# A minibinder on the helices of a tetratricopeptide repeat protein

The surface we are looking at is a patch of helices and connecting loops, with hydrophobic side chains in the middle and charged ones around the rim. It belongs to our target, a tetratricopeptide repeat protein from Actinomycetes, and a 70-residue minibinder covers it with two helices. Every structure and binding outcome here comes from computational prediction, with nothing measured.

The target sequence: MDSYDAFRKAEELLDSRYPRDAVRVVRRVLDEEPGNAAAWELLGRAHFAAAQLKPAEDAFRRLIELEPTSGWAHTALGLALDRQSRPDEAATMHRLATAMGESPRDTTRVDLVEHDHRD

The starting binder: MTDVQQFLREFRRAIQQGKIGTYRQAKQFETILLRARHLFRGDAQAVRDLSYFIVYAQRHKDRLAAREGR

Folding the sequences together gives this model.
């Protein structure tokens, strides 16, 4: 499975609410393409959906290194920090996202949901 | 290091790597920094850090403006 097919499979797994499987698949993309910002975003979304909040934070920080003016990425990081009960750090990220043109509290464009199919 | 300081480090890195190579890009970065300073106006350390970096970013913008004949 090449990186494009793996990326699409990971998106499909996440959309079908199998975020842990999506994590495994998208990591294969990042092994081959460590500068792929879309894959870091997908990894962060998958970790967030699986309630793996520290790995989600780490992925979103890598996305910010690649795209430092992404308001989406700063909002996503802020949401992950909110879920970790780190409100001062989260507020900083939300303010930075606002500086980049994101609306405060408009989380629909970030589309982060926490959901994992359990046996 | 504060999260604002980390944010500024990424902007400095982008400038040093030549990723902010047009006046338009430098103007966008300046705009983001000025907005951030206003949004952080209750945090004295953040305002100081942003104010110092705004001068650096404005010097870069002015160099690009001159190079482009603006």

The binder's first helix presents D3, F7, E10 and F11, and its second presents F29, I32, R35, L39 and F40. Each variant is built on the best design so far, which we call the reference, and compared with it.

## The face over target L96, A99 and M100

We begin with V4→Y and A36→L together, and the result is predicted to bind the target far more loosely than the reference. Binder V4 only grazes target T92, while binder A36 lies just within reach of target L96 and A99. With both enlarged, the binder has no reliable placement. There may be too little room for the added bulk, though we cannot say at which position.

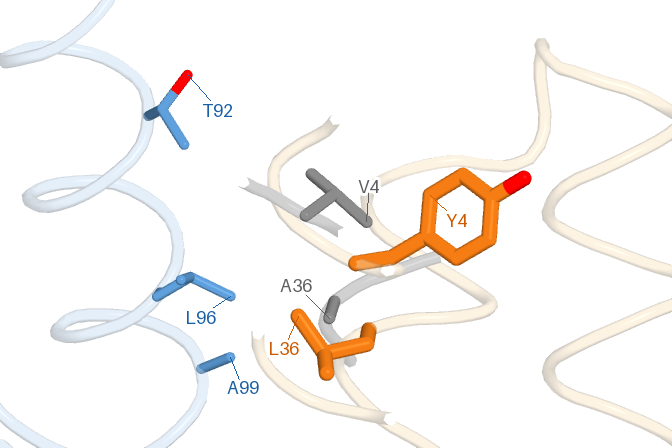
A36→L and V4→Y near target T92, L96 and A99, with old side chains in gray, new ones in orange and target residues in blue. These views use one predicted model apiece and draw its polar contacts as dashes; the text follows the consensus of the predictions, so the two can differ.

Now F7→W with I32→W: predicted binding is preserved. Binder W7 keeps the phenylalanine's contacts with target L96 and M100 and also reaches H74. Binder W32 covers target T69, A99 and M100, as the isoleucine does, and binder E10 picks up target P68. The large rings appear to fit, but bring no clear advantage, so the reference stays.

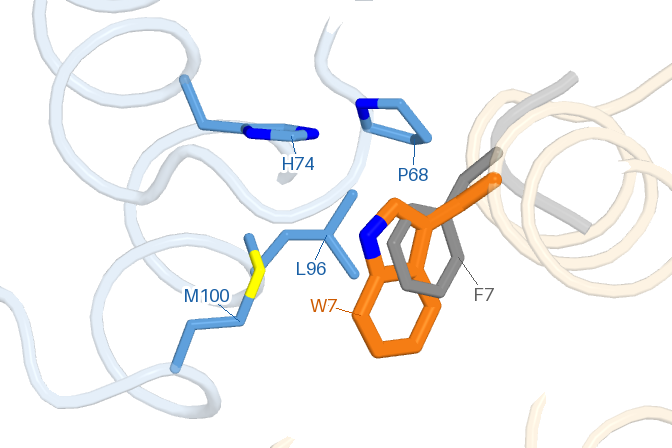
F7→W with target P68, H74, L96 and M100.

R35→Y, compared with the reference, is predicted to reduce affinity. Binder R35 rests against target A99, whereas the tyrosine variant cannot be positioned with confidence. Arginine's long, flexible chain may follow this surface in a way that a rigid ring cannot. We keep the arginine.

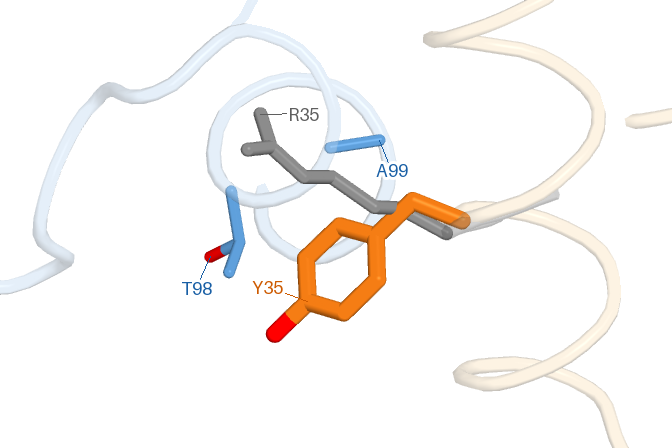
R35→Y beside target T98 and A99.

The next change is F29→L, and the modelled binder holds about as tightly as the reference. Binder F29 leans on target T69, in a loop, while leucine makes no lasting contact with the target. That suggests the ring's contact contributes little. The change is not carried forward.

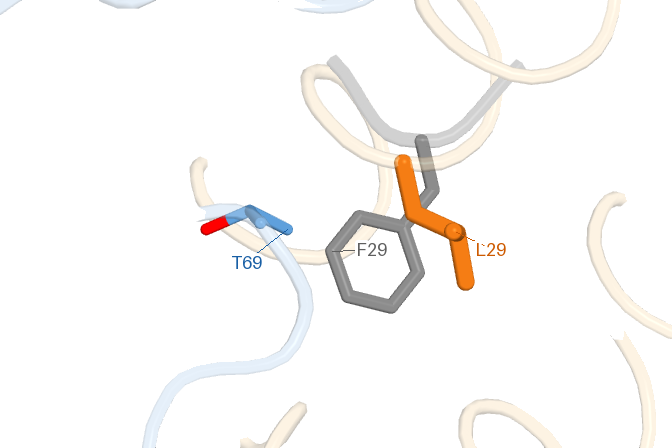
F29→L near target T69.

Take F7→D with I32→M: computed binding is greatly diminished. In the reference, binder F7 covers target L96 and M100, and binder I32 meets target T69, A99 and M100. The variant yields no trustworthy complex. Burying a carboxylate against hydrophobic side chains is costly, which makes the aspartate a natural suspect, but its effect is not separated from the methionine's.

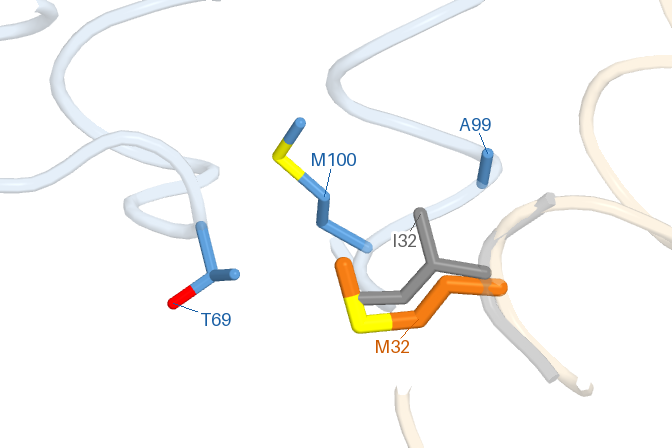
I32→M with target T69, A99 and M100, the variant laid onto the earlier design's pose.

## The rim at target E65

E10→R with I32→W is expected to leave affinity about where it is. Binder E10 lies against target E65, putting like charges together. Arginine forms a salt bridge with that glutamate and touches target I64, while binder W32 retains the isoleucine's partners. Elsewhere, binder F7 gains target H74, but binder D3 and F29 lose target T92 and T69, respectively. Gains and losses may cancel, and neither change is kept.

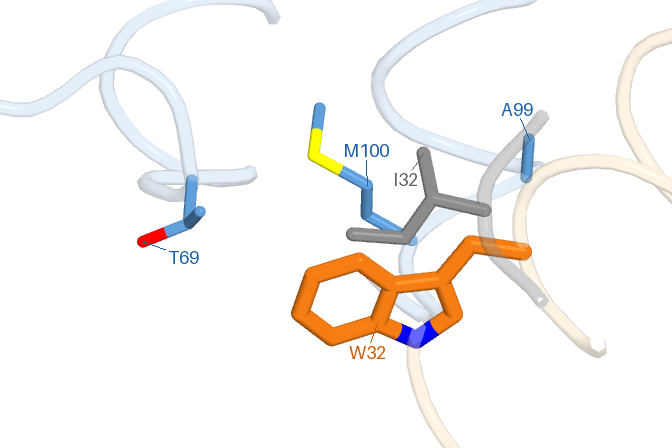
I32→W against target T69, A99 and M100.

Here we evaluate E10→H alone, and the result is a tighter predicted binder than the reference. The histidine only brushes target I64, E65 and P68, so the benefit plausibly comes from removing the repulsion with E65. Arginine removes it too, without a net gain, but it is longer, charged and accompanied by another change. H10 joins the reference.

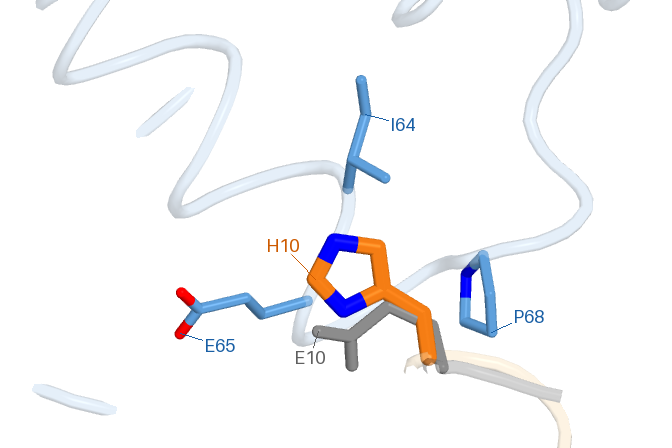
E10→H near target I64, E65 and P68.

## The helix from target T92 to M100 and the neighbouring loop

With L39→Y and F40→E, modelled binding falls sharply. Binder L39 sits on target T98 and A99, and binder F40 lies across target T92, R95 and L96. Once both are changed, the binder's position is uncertain. A glutamate could in principle pair with target R95, but it gives up the nonpolar cover over L96. That is a likely cost, although the tyrosine may contribute too.

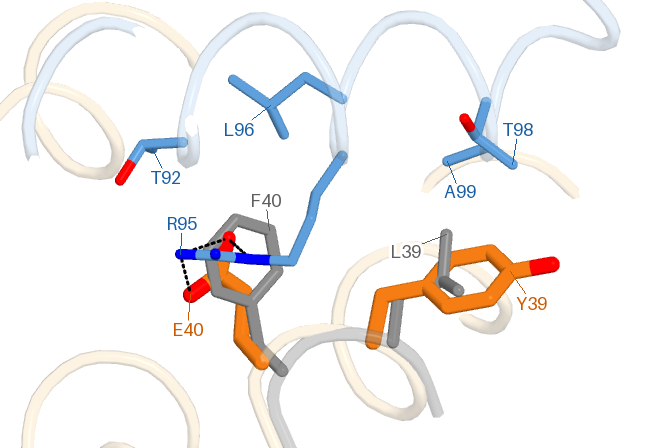
L39→Y and F40→E with target T92, R95, L96, T98 and A99.

F7→A with L39→F is predicted to lower affinity. In the current reference, binder F7 contacts target H74, L96 and M100, whereas alanine scarcely reaches L96. Binder F39 keeps the leucine's partners, target T98 and A99. Contacts also shift along the first helix: binder D3 trades target M93 for E89, binder F11 trades target T69 for M100, and binder A14 meets target P68. Lost packing at position 7 is the likelier cause, though the pair does not prove it.

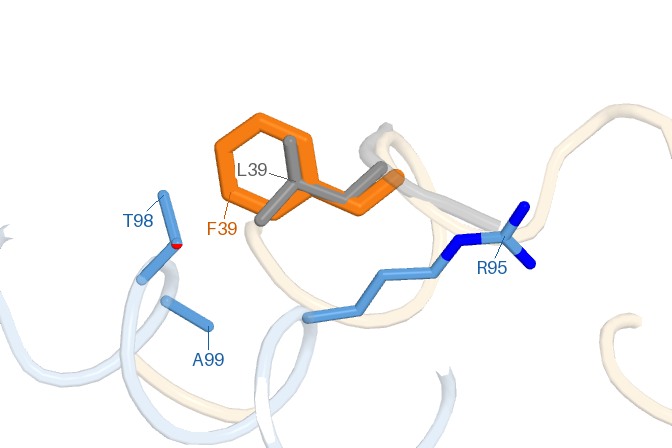
L39→F beside target R95, T98 and A99.

The pair under evaluation now is F11→M and A36→Y, and it gives a far looser binder in the prediction. In the reference, binder F11 rests on target P68 and T69, and binder A36 just skims target A99. No dependable arrangement emerges for the variant. Both variants that enlarge A36 fare very badly, which suggests crowding, although each carries a second change.

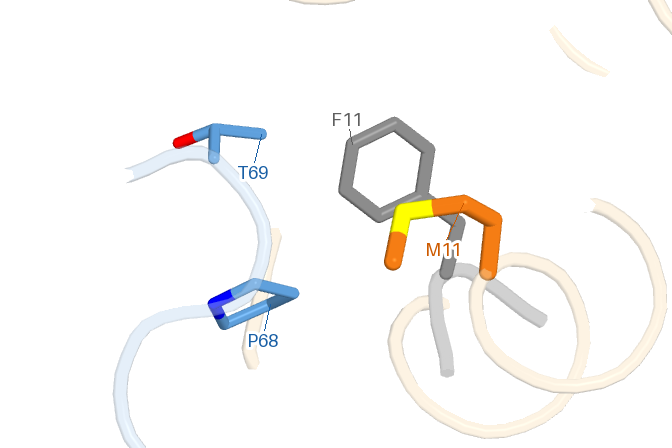
F11→M near target P68 and T69.

Consider I32→V: predicted binding is diminished. Binder I32 spans target T69, A99 and M100. Valine, one carbon smaller, keeps A99 and M100 but loses T69, and binder D3 also slips off target T92. Since the tryptophan variants retain T69 and hold their ground, position 32 seems to need enough reach to bridge loop and helix. Isoleucine stays.

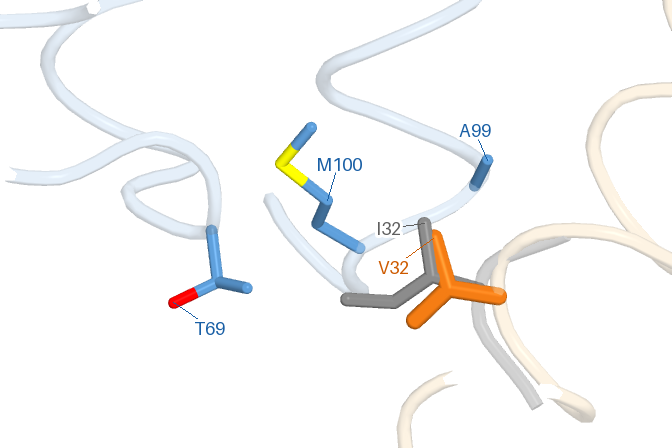
I32→V with target T69, A99 and M100.

F40→N, set against the reference, is predicted to reduce affinity severely. The binder's ring over target T92, R95 and L96 gives way to a short polar amide, and no convincing bound structure remains. This time the change stands alone, so the loss belongs to position 40. Presumably the target's leucine and the carbon chain of its arginine need a nonpolar partner.

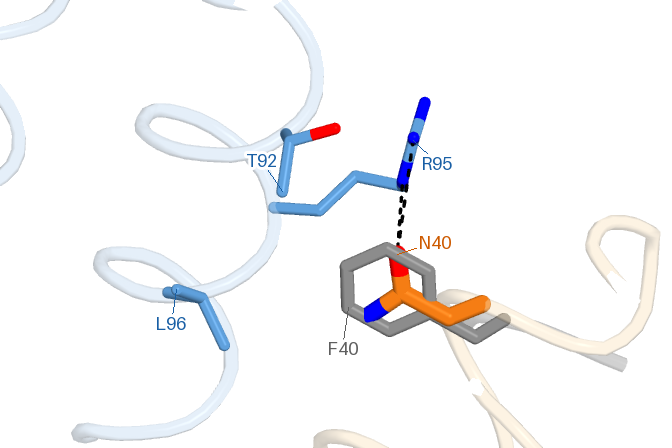
F40→N with target T92, R95 and L96.

We turn to F11→V, and the resulting binder is predicted to be far tighter than the reference. Phenylalanine touches target P68 and T69, while valine touches only P68, so the contacts do not explain the gain. Perhaps a compact side chain lets the binder settle more comfortably. The longer methionine cannot test that idea, because it comes paired with A36→Y. V11 is carried forward.

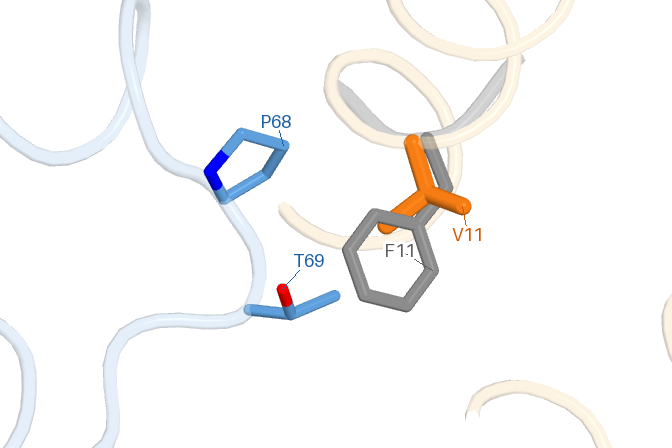
F11→V beside target P68 and T69.

## Around target T92, and the binder's third helix

For D3→L with F29→V, computed binding is enhanced. Binder D3 touches target M93 and holds a negative charge near target E89. Leucine removes that charge and lies against target E89, T92 and M93. Meanwhile, binder V29 retains only a faint touch on target T69, and binder V11 loses its packing against target P68. Less repulsion and more nonpolar contact at position 3 would make sense of the gain, but the credit belongs to the pair, and both enter the reference.

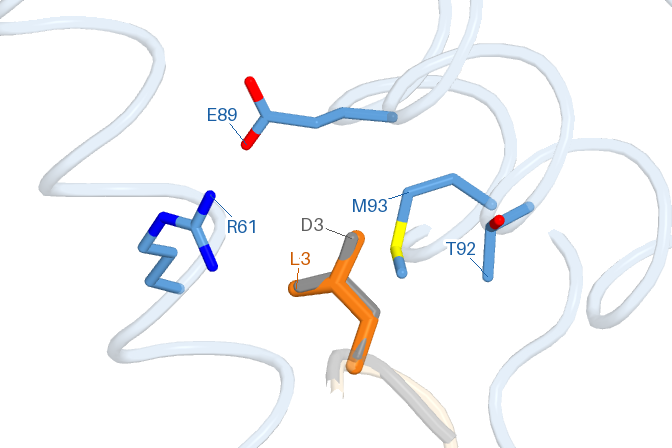
D3→L with target R61, E89, T92 and M93.

F40→L is predicted to preserve the reference's affinity. Leucine keeps target T92 and R95 but lets go of L96. Binder Q6 gains a hydrogen bond to target R61, while binder K19 loses one to the backbone of target L66. Beside the asparagine result, this suggests that nonpolar character matters more at position 40 than an aromatic ring. The reference keeps F40.

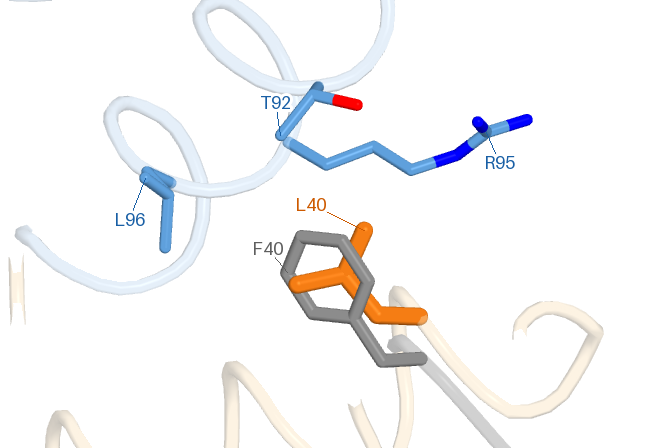
F40→L with target T92, R95 and L96.

With L3→I under evaluation, the modelled binder is about as tight as the reference. Both side chains meet target E89, T92 and M93. They match in size and differ in branching, a distinction this site appears to tolerate. L3 remains.

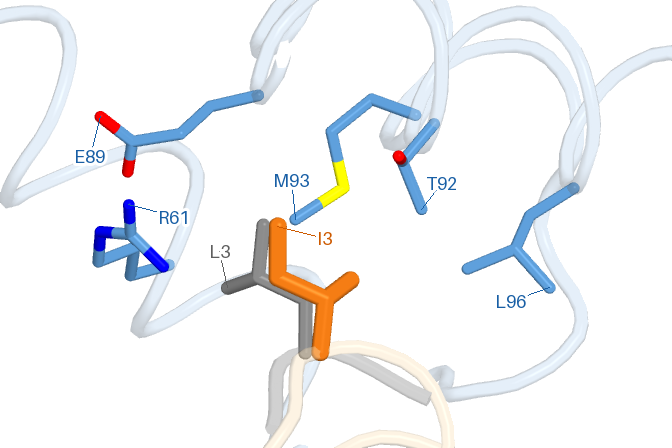
L3→I among target R61, E89, T92, M93 and L96.

Now Y52→D: expected binding is essentially unchanged. Position 52 is on the binder's third helix, and neither residue keeps up any contact with the target. That probably explains why so large a shift in chemistry has so little effect. We retain Y52.

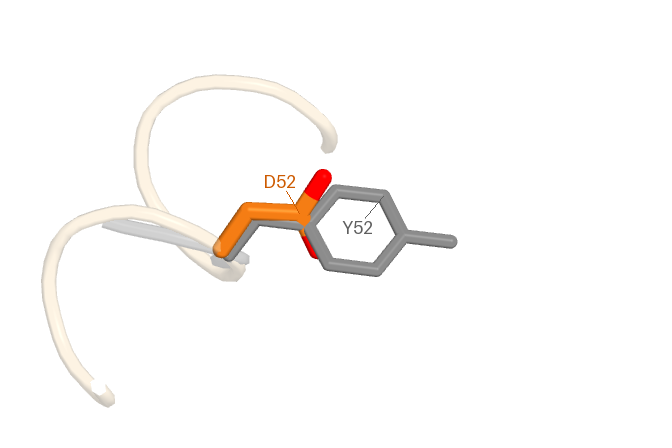
Y52→D, with no target residue close enough to be drawn.

## The interface as a whole

The best design carries D3→L, E10→H, F11→V and F29→V. It is predicted to bind far better than the start, and its interface is modelled with confidence.

Its sequence: MTLVQQFLRHVRRAIQQGKIGTYRQAKQVETILLRARHLFRGDAQAVRDLSYFIVYAQRHKDRLAAREGR

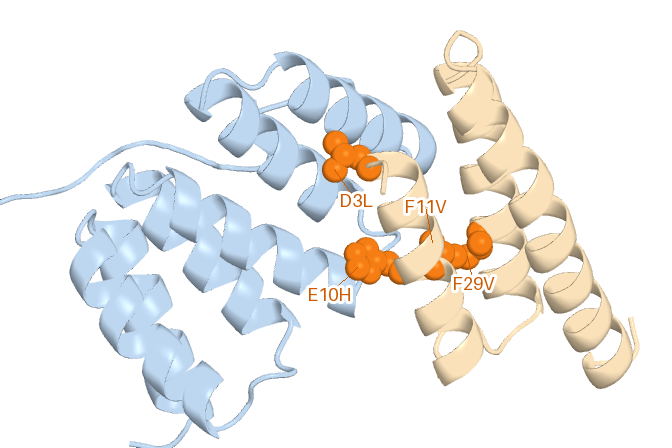
The whole final complex, with the target in pale blue, the binder in pale orange and side chains that differ from the start as orange spheres.

So what does this target want? The predictions favor a nonpolar core, with an aromatic side chain at binder position 7 over target L96 and M100, and at least isoleucine's reach at position 32 to span target T69, A99 and M100. Position 40 takes phenylalanine or leucine against target T92 and R95. Alongside, binder L39 covers target R95, T98 and A99. Arginine is favored over tyrosine at position 35, where in the final model it hydrogen-bonds to the backbone of target A99.

At the rim, the predictions favor histidine at binder position 10, against target E65 and P68, and valine over phenylalanine at 11. Leucine or isoleucine suits position 3, at least with valine at 29. Binder A14 on target P68 and the hydrogen bond from binder K19 to the backbone of target L66 complete this edge.

The predictions argue against a small polar residue at binder position 40 and against shortening 32. With less certainty, since the evidence comes from paired changes, they also discourage a tiny or charged residue at 7 and added bulk at 36. And they favor keeping the binder's acidic side chains away from target E65 and, probably, E89.